Weighing replacements in a minibinder against a DUF302 domain-containing protein

The target is a DUF302 domain-containing protein from the Terrabacteria group.

Target sequence: MSNYAMKTILSGDLIEVRTRAVEALKAQGFGILSEIDVQKTLKEKLGLEYEPYLILGACNPNLARQALDTDRDIGLLLPCNVVLRQLEGEVEVSILDPEAMFSLTEEATRRQLEPLAQEARVRLSRALQTLEEAP

Starting binder sequence: GESVLERLERLDRNFDDFAARHPGDDRKQVIAEALTINATARLLQNADDGDAGKERRNRIARKLLDRLAS

This is the structural model for those sequences.
Amino acid sequence: MSNYAMKTILSGDLIEVRTRAVEALKAQGFGILSEIDVQKTLKEKLGLEYEPYLILGACNPNLARQALDTDRDIGLLLPCNVVLRQLEGEVEVSILDPEAMFSLTEEATRRQLEPLAQEARVRLSRALQTLEEAP
Amino acid sequence: GESVLERLERLDRNFDDFAARHPGDDRKQVIAEALTINATARLLQNADDGDAGKERRNRIARKLLDRLAS
Repeated sequence: MSNYAMKTILSGDLIEVRTRAVEALKAQGFGILSEIDVQKTLKEKLGLEYEPYLILGACNPNLARQALDTDRDIGLLLPCNVVLRQLEGEVEVSILDPEAMFSLTEEATRRQLEPLAQEARVRLSRALQTLEEAP
Repeated sequence: GESVLERLERLDRNFDDFAARHPGDDRKQVIAEALTINATARLLQNADDGDAGKERRNRIARKLLDRLAS
């Protein structure tokens, strides 16, 4: 397990796993604000080939509002990134640990954000656990 | 508002400034790289082909996304 990301590997293709991930995140209060198709974007904008790779921007509105009230620049780090990438016959789901994400801010800001980061991490961990338990 | 090019230029500077302030802190640098790559991809996907500075935008985006080549 990475020190900065919560990860799991699921069987299935990218679209199937995306559908399950969206529902698991929604159950924990995280809606999807954005979806980035990295493979398509790299091909269309830069002419580069890449493997299937999706980034979902997941947002819990109450936690996001509180984070933005603490520091307006936190929007550079939001929303929570959920990465889905296609492996051989499997999909890796990676969610950046909110505590690790906020470690990039100044210490006073990080301390103020700690309770929000912990709640976000708990909810995001539950979403991953749901994905792991529902093959 | 701020253009996609201006946002990418700021992102590039912020990453360089962060790396300079945390030399040898591999964990934080990896986190910052991942966030920078994700932010760059988001900005690039939403970029308008008619934006002024498209060529410079793509050059900066390619620089920042080069880390996806592993």

All structures and binding changes described here are computed predictions, not laboratory measurements.

Problem: The starting binder is our first reference. Its R27, in helix 2, rests against target N3 and hydrogen-bonds to that residue's backbone. How would you rate R27->Y for predicted binding?

Solution: Harmful, most likely, so the reference stays. The mutant cannot be placed reliably on the target. A rigid ring may be unable to reproduce the bond made by the long, flexible arginine.

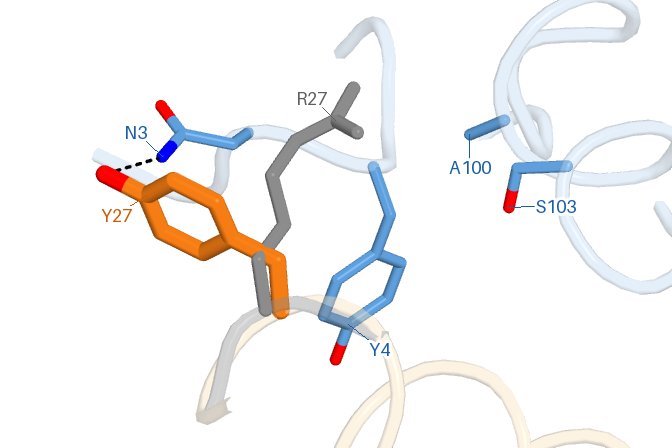
R27->Y near target N3, Y4, A100 and S103, with the old side chain gray, the new one orange and target residues blue. Here and below, any dashes link polar atoms that lie close in one sampled model; the text counts only contacts that most of the models share.

Problem: Binder L44, in helix 2, lies against target T41, K45 and L46, while binder L65, in helix 3, grazes target L42 and L46. Does L44->I/L65->F do anything to predicted binding?

Solution: Yes, it is predicted to weaken it. No dependable complex emerges, and neither replacement can be blamed individually. Both remain hydrophobic, which suggests that shape matters here.

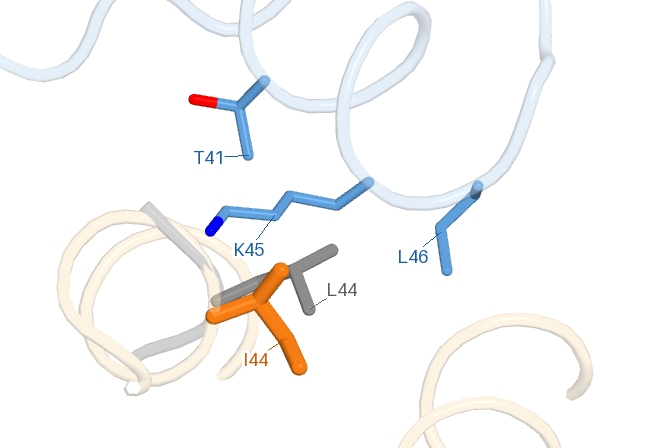
L44->I beside target T41, K45 and L46.

Problem: Binder N38, in helix 2, touches the target strand residues I55 and N81. How would N38->T change the modelled interaction?

Solution: It is expected to strengthen it, and this mutant becomes the reference. T38 still touches target I55 and now hydrogen-bonds to N81. Elsewhere, binder L68 gains contact with target Y53, while binder L35 loses target L96. Threonine's methyl and hydroxyl plausibly suit this partly hydrophobic, partly polar spot.

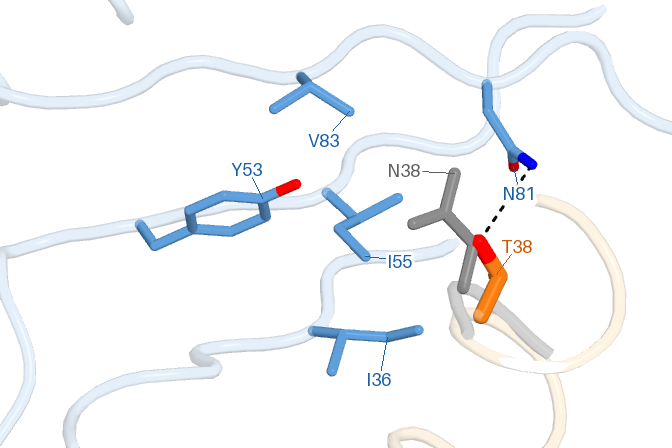
N38->T among target I36, Y53, I55, N81 and V83.

Problem: Binder A47, in the loop after helix 2, hydrogen-bonds through its backbone to target K45. How would you characterise the predicted outcome of A47->Y?

Solution: Greatly impaired binding is predicted, with no trustworthy placement of the binder. A backbone bond does not require alanine, so the known contact leaves this unexplained. Perhaps the bulky ring disturbs the loop.

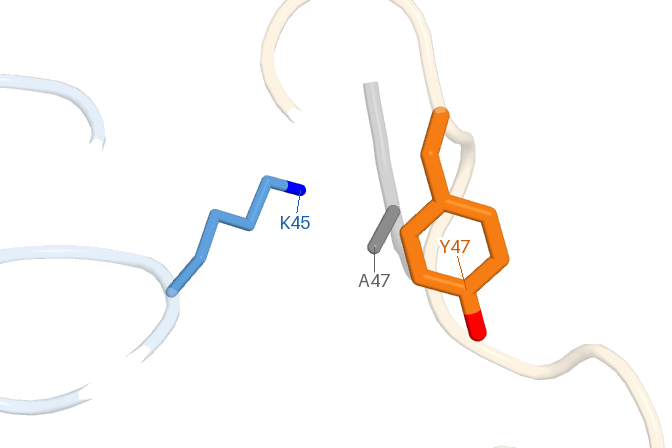
A47->Y next to target K45.

Problem: The reference still has A47, with its backbone bond to target K45. True or false: A47->E makes a weaker predicted binder?

Solution: True, it is predicted to become much weaker, and its position on the target is uncertain. A nearby lysine does not guarantee glutamate a useful salt bridge. Taken with the tyrosine result, this suggests that the loop prefers a small residue.

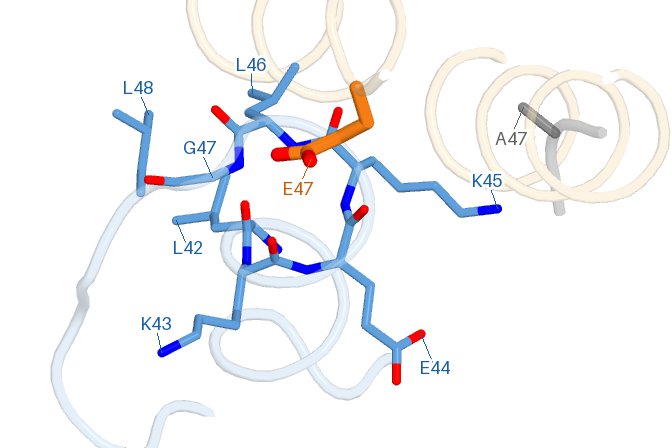
A47->E, laid onto the reference's pose, beside the target stretch from L42 to L48, including K45.

Problem: Binder K28, in helix 2, leans on L104 in a target helix. How would you rate K28->L for predicted binding?

Solution: Most likely harmful, so K28 stays. L28 meets target S103 in place of L104. Although leucine is more hydrophobic, lysine's longer carbon chain may reach the target leucine more easily.

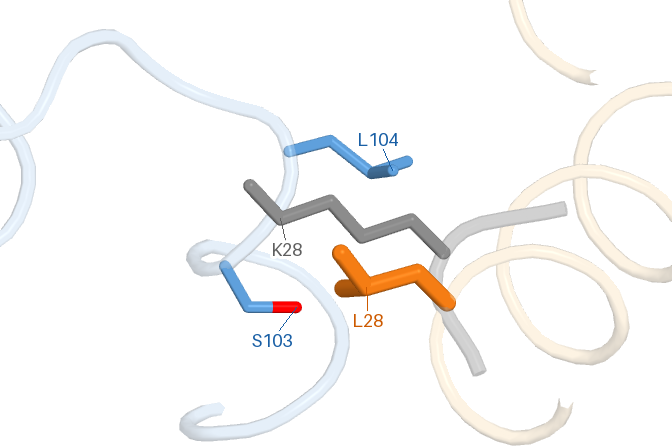
K28->L beside target S103 and L104.

Problem: Binder V30, in helix 2, sits against the target loop residue Y4. Does V30->A affect predicted binding at all?

Solution: Yes, it greatly strengthens predicted binding, and the reference now carries A30 and T38. Alanine touches the same target Y4, so the contacts alone do not explain the gain. A smaller side chain may let the helix settle more comfortably against the ring.

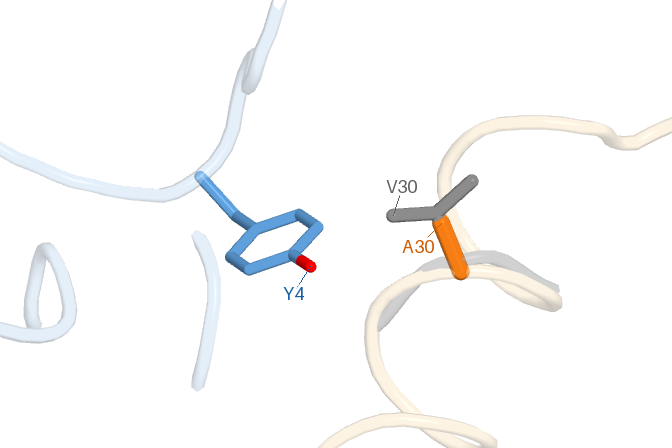
V30->A against target Y4.

Problem: In this reference, binder K28 still contacts target L104. How would K28->T change the modelled interaction?

Solution: It is expected to weaken it, and the mutant is dropped. T28 only brushes target L104. Like the leucine result, this suggests that the position needs reach.

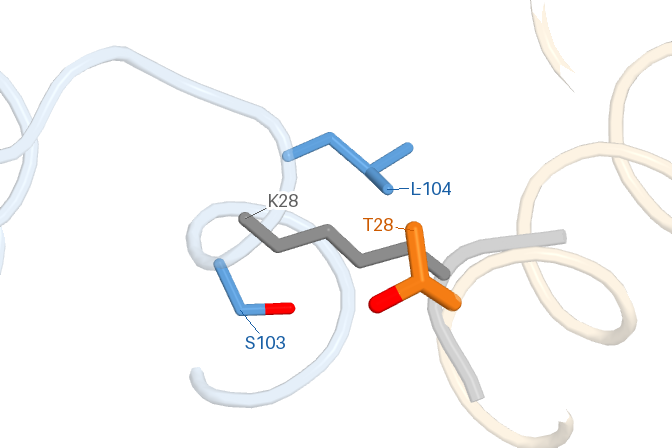
K28->T near target S103 and L104.

Problem: Binder L44 contacts target T41, K45 and L46. Its helix 2 neighbour Q45 touches target I36 and T41 and hydrogen-bonds to the backbone of target E35 and D37. How would you characterise the predicted outcome of L44->F/Q45->Y?

Solution: Predicted binding is severely impaired, and no reliable arrangement is available to inspect. Adjacent rings might crowd the interface and sacrifice glutamine's bonds, but this mutant cannot separate their effects.

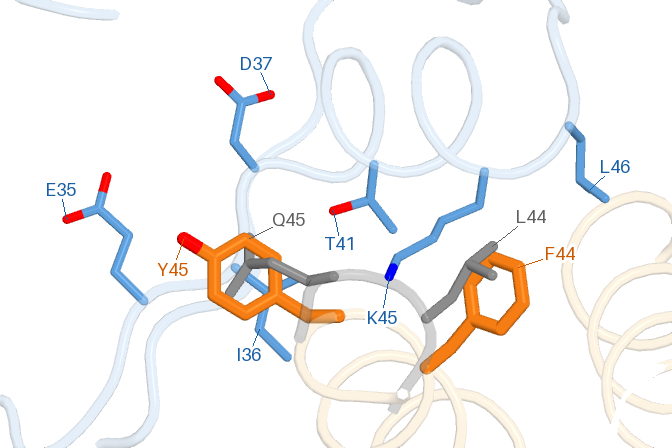
L44->F/Q45->Y with target E35, I36, D37, T41, K45 and L46.

Problem: In the present reference, binder R62, in helix 3, lies against the target loop residue L48. True or false: R62->Y makes a weaker predicted binder?

Solution: True, the predicted loss is large, and R62 stays. Y62 still touches target L48, but binder L68 loses its backbone hydrogen bond to target Y50. Accommodating the ring may shift the end of helix 3.

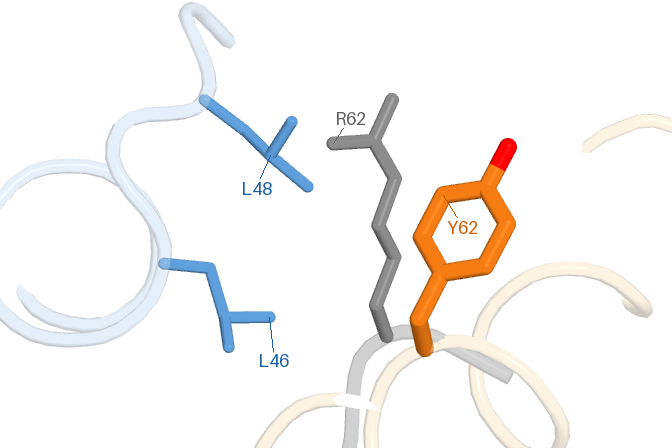
R62->Y beside target L46 and L48.

Problem: Binder A30 touches target Y4. Binder N58, in helix 3, contacts target L46 and hydrogen-bonds to the backbone of target K45. How would you rate A30->V/N58->E for predicted binding?

Solution: Very harmful, most likely, with no convincing bound structure. Restoring valine undoes a large predicted gain and could suffice to explain this. Glutamate also lacks asparagine's side-chain hydrogen-bond donor, though its share of the loss is unknown.

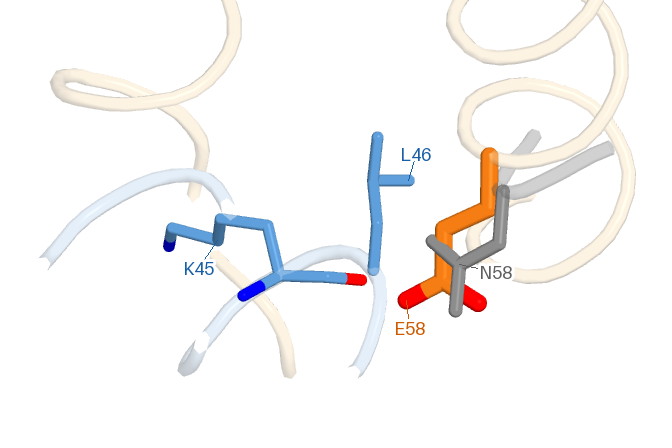
N58->E near target K45 and L46.

Problem: The reference retains N58, bonded to the target K45 backbone and touching target L46. Does N58->L do anything to predicted binding?

Solution: Yes, predicted binding weakens sharply. L58 keeps the contact with target L46 but cannot make the bond. Binder R57 and L65 pick up target K45 and Y50, respectively. However, binder T38 loses target I55, binder L44 loses target L46, and binder L68 loses its bond to target Y50. The asparagine may therefore help align the wider interface.

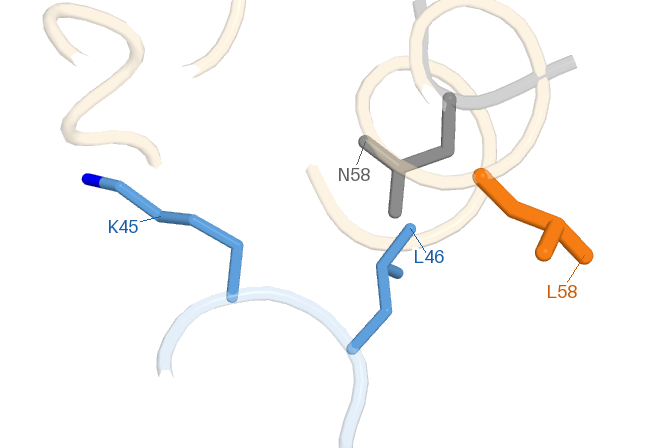
N58->L near target K45 and L46.

Problem: Binder R27 now touches target N3 and A100, bonds to the N3 backbone and forms a salt bridge with target E99. How would R27->E change the modelled interaction?

Solution: It is predicted to weaken it, so R27 stays. E27 retains only a glancing contact with target N3, and its negative charge may be unwelcome near target E99. Neither glutamate nor tyrosine seems to replace arginine's combination of length, charge and hydrogen-bond donors.

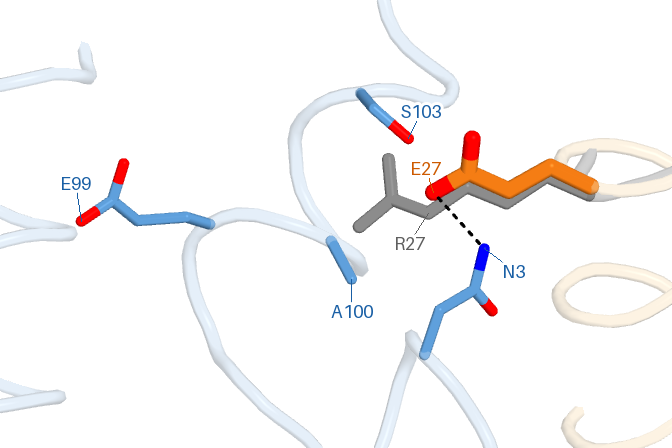
R27->E with target N3, E99, A100 and S103.

Problem: Binder Q45 bonds to the target strand backbone at E35 and D37 and touches target I36 and T41. How would you characterise the predicted outcome of Q45->Y alone?

Solution: Strongly impaired binding is predicted, even with binder L44 intact. Of those partners, Y45 keeps only I36. Binder R42 gains a hydrogen bond to target N81, but binder L68 loses its bond to target Y50 and its contact with target Y53. Glutamine's amide can both donate to and accept from an exposed strand, in a geometry tyrosine probably cannot copy.

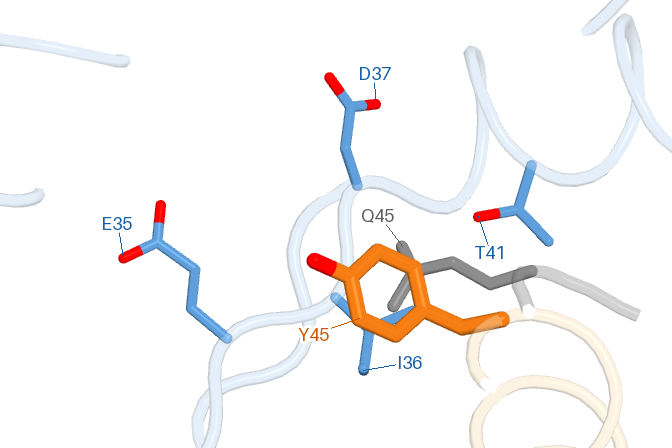
Q45->Y beside target E35, I36, D37 and T41.

Problem: Binder K28 rests on target L104, while binder A41, also in helix 2, scarcely reaches target I36, V38 and T41. True or false: K28->L/A41->I makes a weaker predicted binder?

Solution: True, it is expected to be far weaker. L28 contacts target S103 and L104, and I41 presses against target I36, V38 and T41. Yet binder R27 loses target A100, binder T38 loses its bond to target N81, and binder L44 loses target T41. Isoleucine may wedge the surfaces apart, although K28->L was unfavourable on an earlier reference and may share the blame.

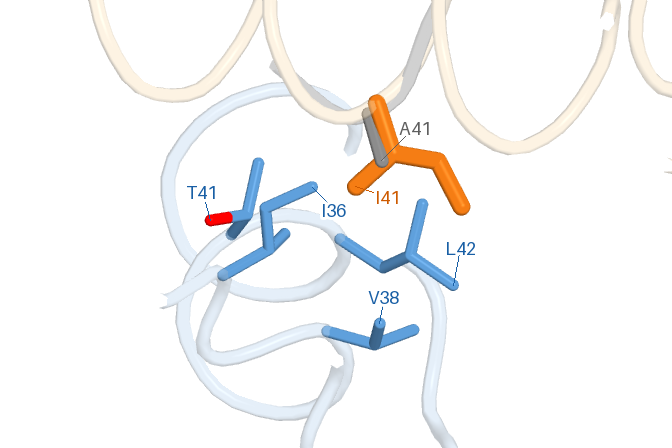
A41->I among target I36, V38, T41 and L42.

Problem: Binder L64 and D66, both in helix 3, make no consistent contact with the target. How would you rate L64->Y/D66->L for predicted binding?

Solution: Beneficial, most likely, and both replacements enter the reference. Y64 has no lasting target partner, and L66 just grazes target L48. Nearby, binder R62 gains contact with target L46, and binder L65 with target L42. The pair may seat helix 3 better against these leucines, but neither replacement can be credited alone.

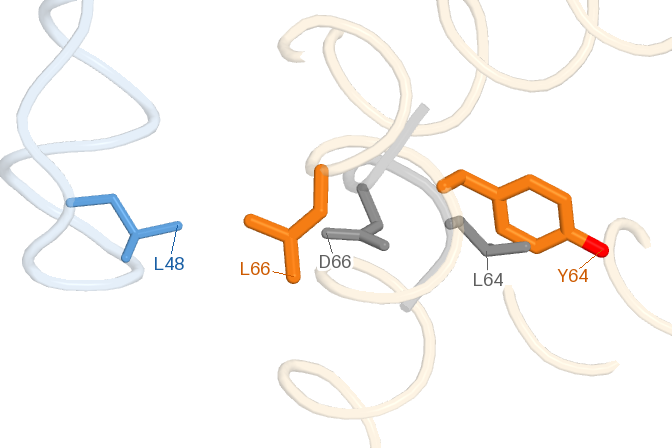
L64->Y/D66->L with target L48.

Problem: Binder I31, in helix 2, nestles among target Y4, A100 and L104. Binder R62 now touches target L46 and hydrogen-bonds to its backbone. Does I31->L/R62->F affect predicted binding at all?

Solution: Yes, predicted binding falls steeply, and the reference stands. L31 keeps the same partners, whereas F62 touches target L48 and gives up L46 and its bond. Binder R27 also loses target A100, and binder T38 its bond to target N81. The earlier R62->Y result makes the ring a likely culprit, without clearing I31->L.

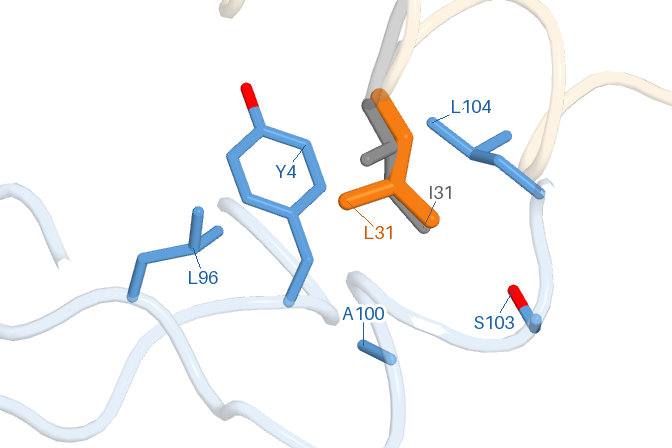
I31->L among target Y4, L96, A100, S103 and L104.

Problem: Binder L68, near the end of helix 3, lies against target Y50 and Y53 and hydrogen-bonds to Y50 through its own backbone. How would L68->R change the modelled interaction?

Solution: It is expected to weaken it, so L68 stays. R68 only skims target Y50. Binder L66 settles onto target L48, but binder N58 loses its bond to the target K45 backbone. These tyrosines seem to suit a compact hydrophobic partner better than a long, charged one.

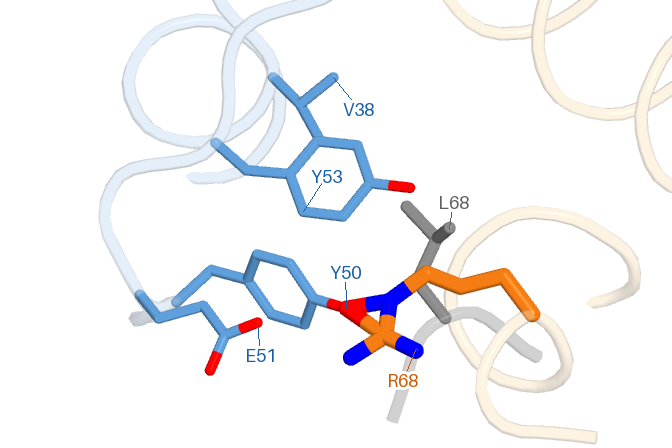
L68->R near target V38, Y50, E51 and Y53.

The best design overall carries V30->A/N38->T/L64->Y/D66->L. It is predicted to bind far better than the starting binder, and its interface is modelled with confidence.

Final binder sequence: GESVLERLERLDRNFDDFAARHPGDDRKQAIAEALTITATARLLQNADDGDAGKERRNRIARKYLLRLAS

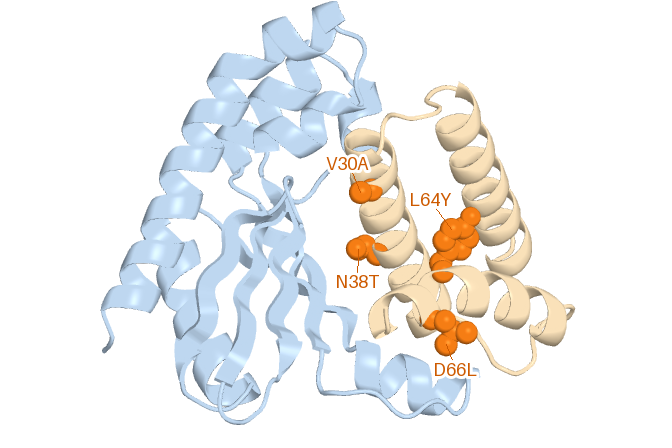
The whole final complex, with the target pale blue, the binder pale orange and the side chains of V30->A/N38->T/L64->Y/D66->L as orange spheres.

Against this target, the predictions favor closely fitting side chains interspersed with hydrogen bonds. Early in binder helix 2, they prefer R27 for the target N3 backbone, the long K28 for target L104 and the small A30 against target Y4, while binder I31 spans target Y4, A100 and L104. Further along, the small, polar T38 suits target I55 and N81, the aliphatic L44 covers target T41, K45 and L46, and the Q45 amide pairs with the target strand backbone. In the binder loop, the small A47 and acidic D49 engage target K45.

On binder helix 3, the predictions favor hydrogen-bond donors at N58 and R62 for the backbone of target K45 and L46, the hydrophobic L68 for target Y50 and Y53, and Y64 with L66 as a pair. They argue against aromatic rings at binder positions 27, 45, 47 and 62, glutamate at 27 or 47, shorter side chains at 28, and extra hydrophobic contact that comes at the cost of existing hydrogen bonds.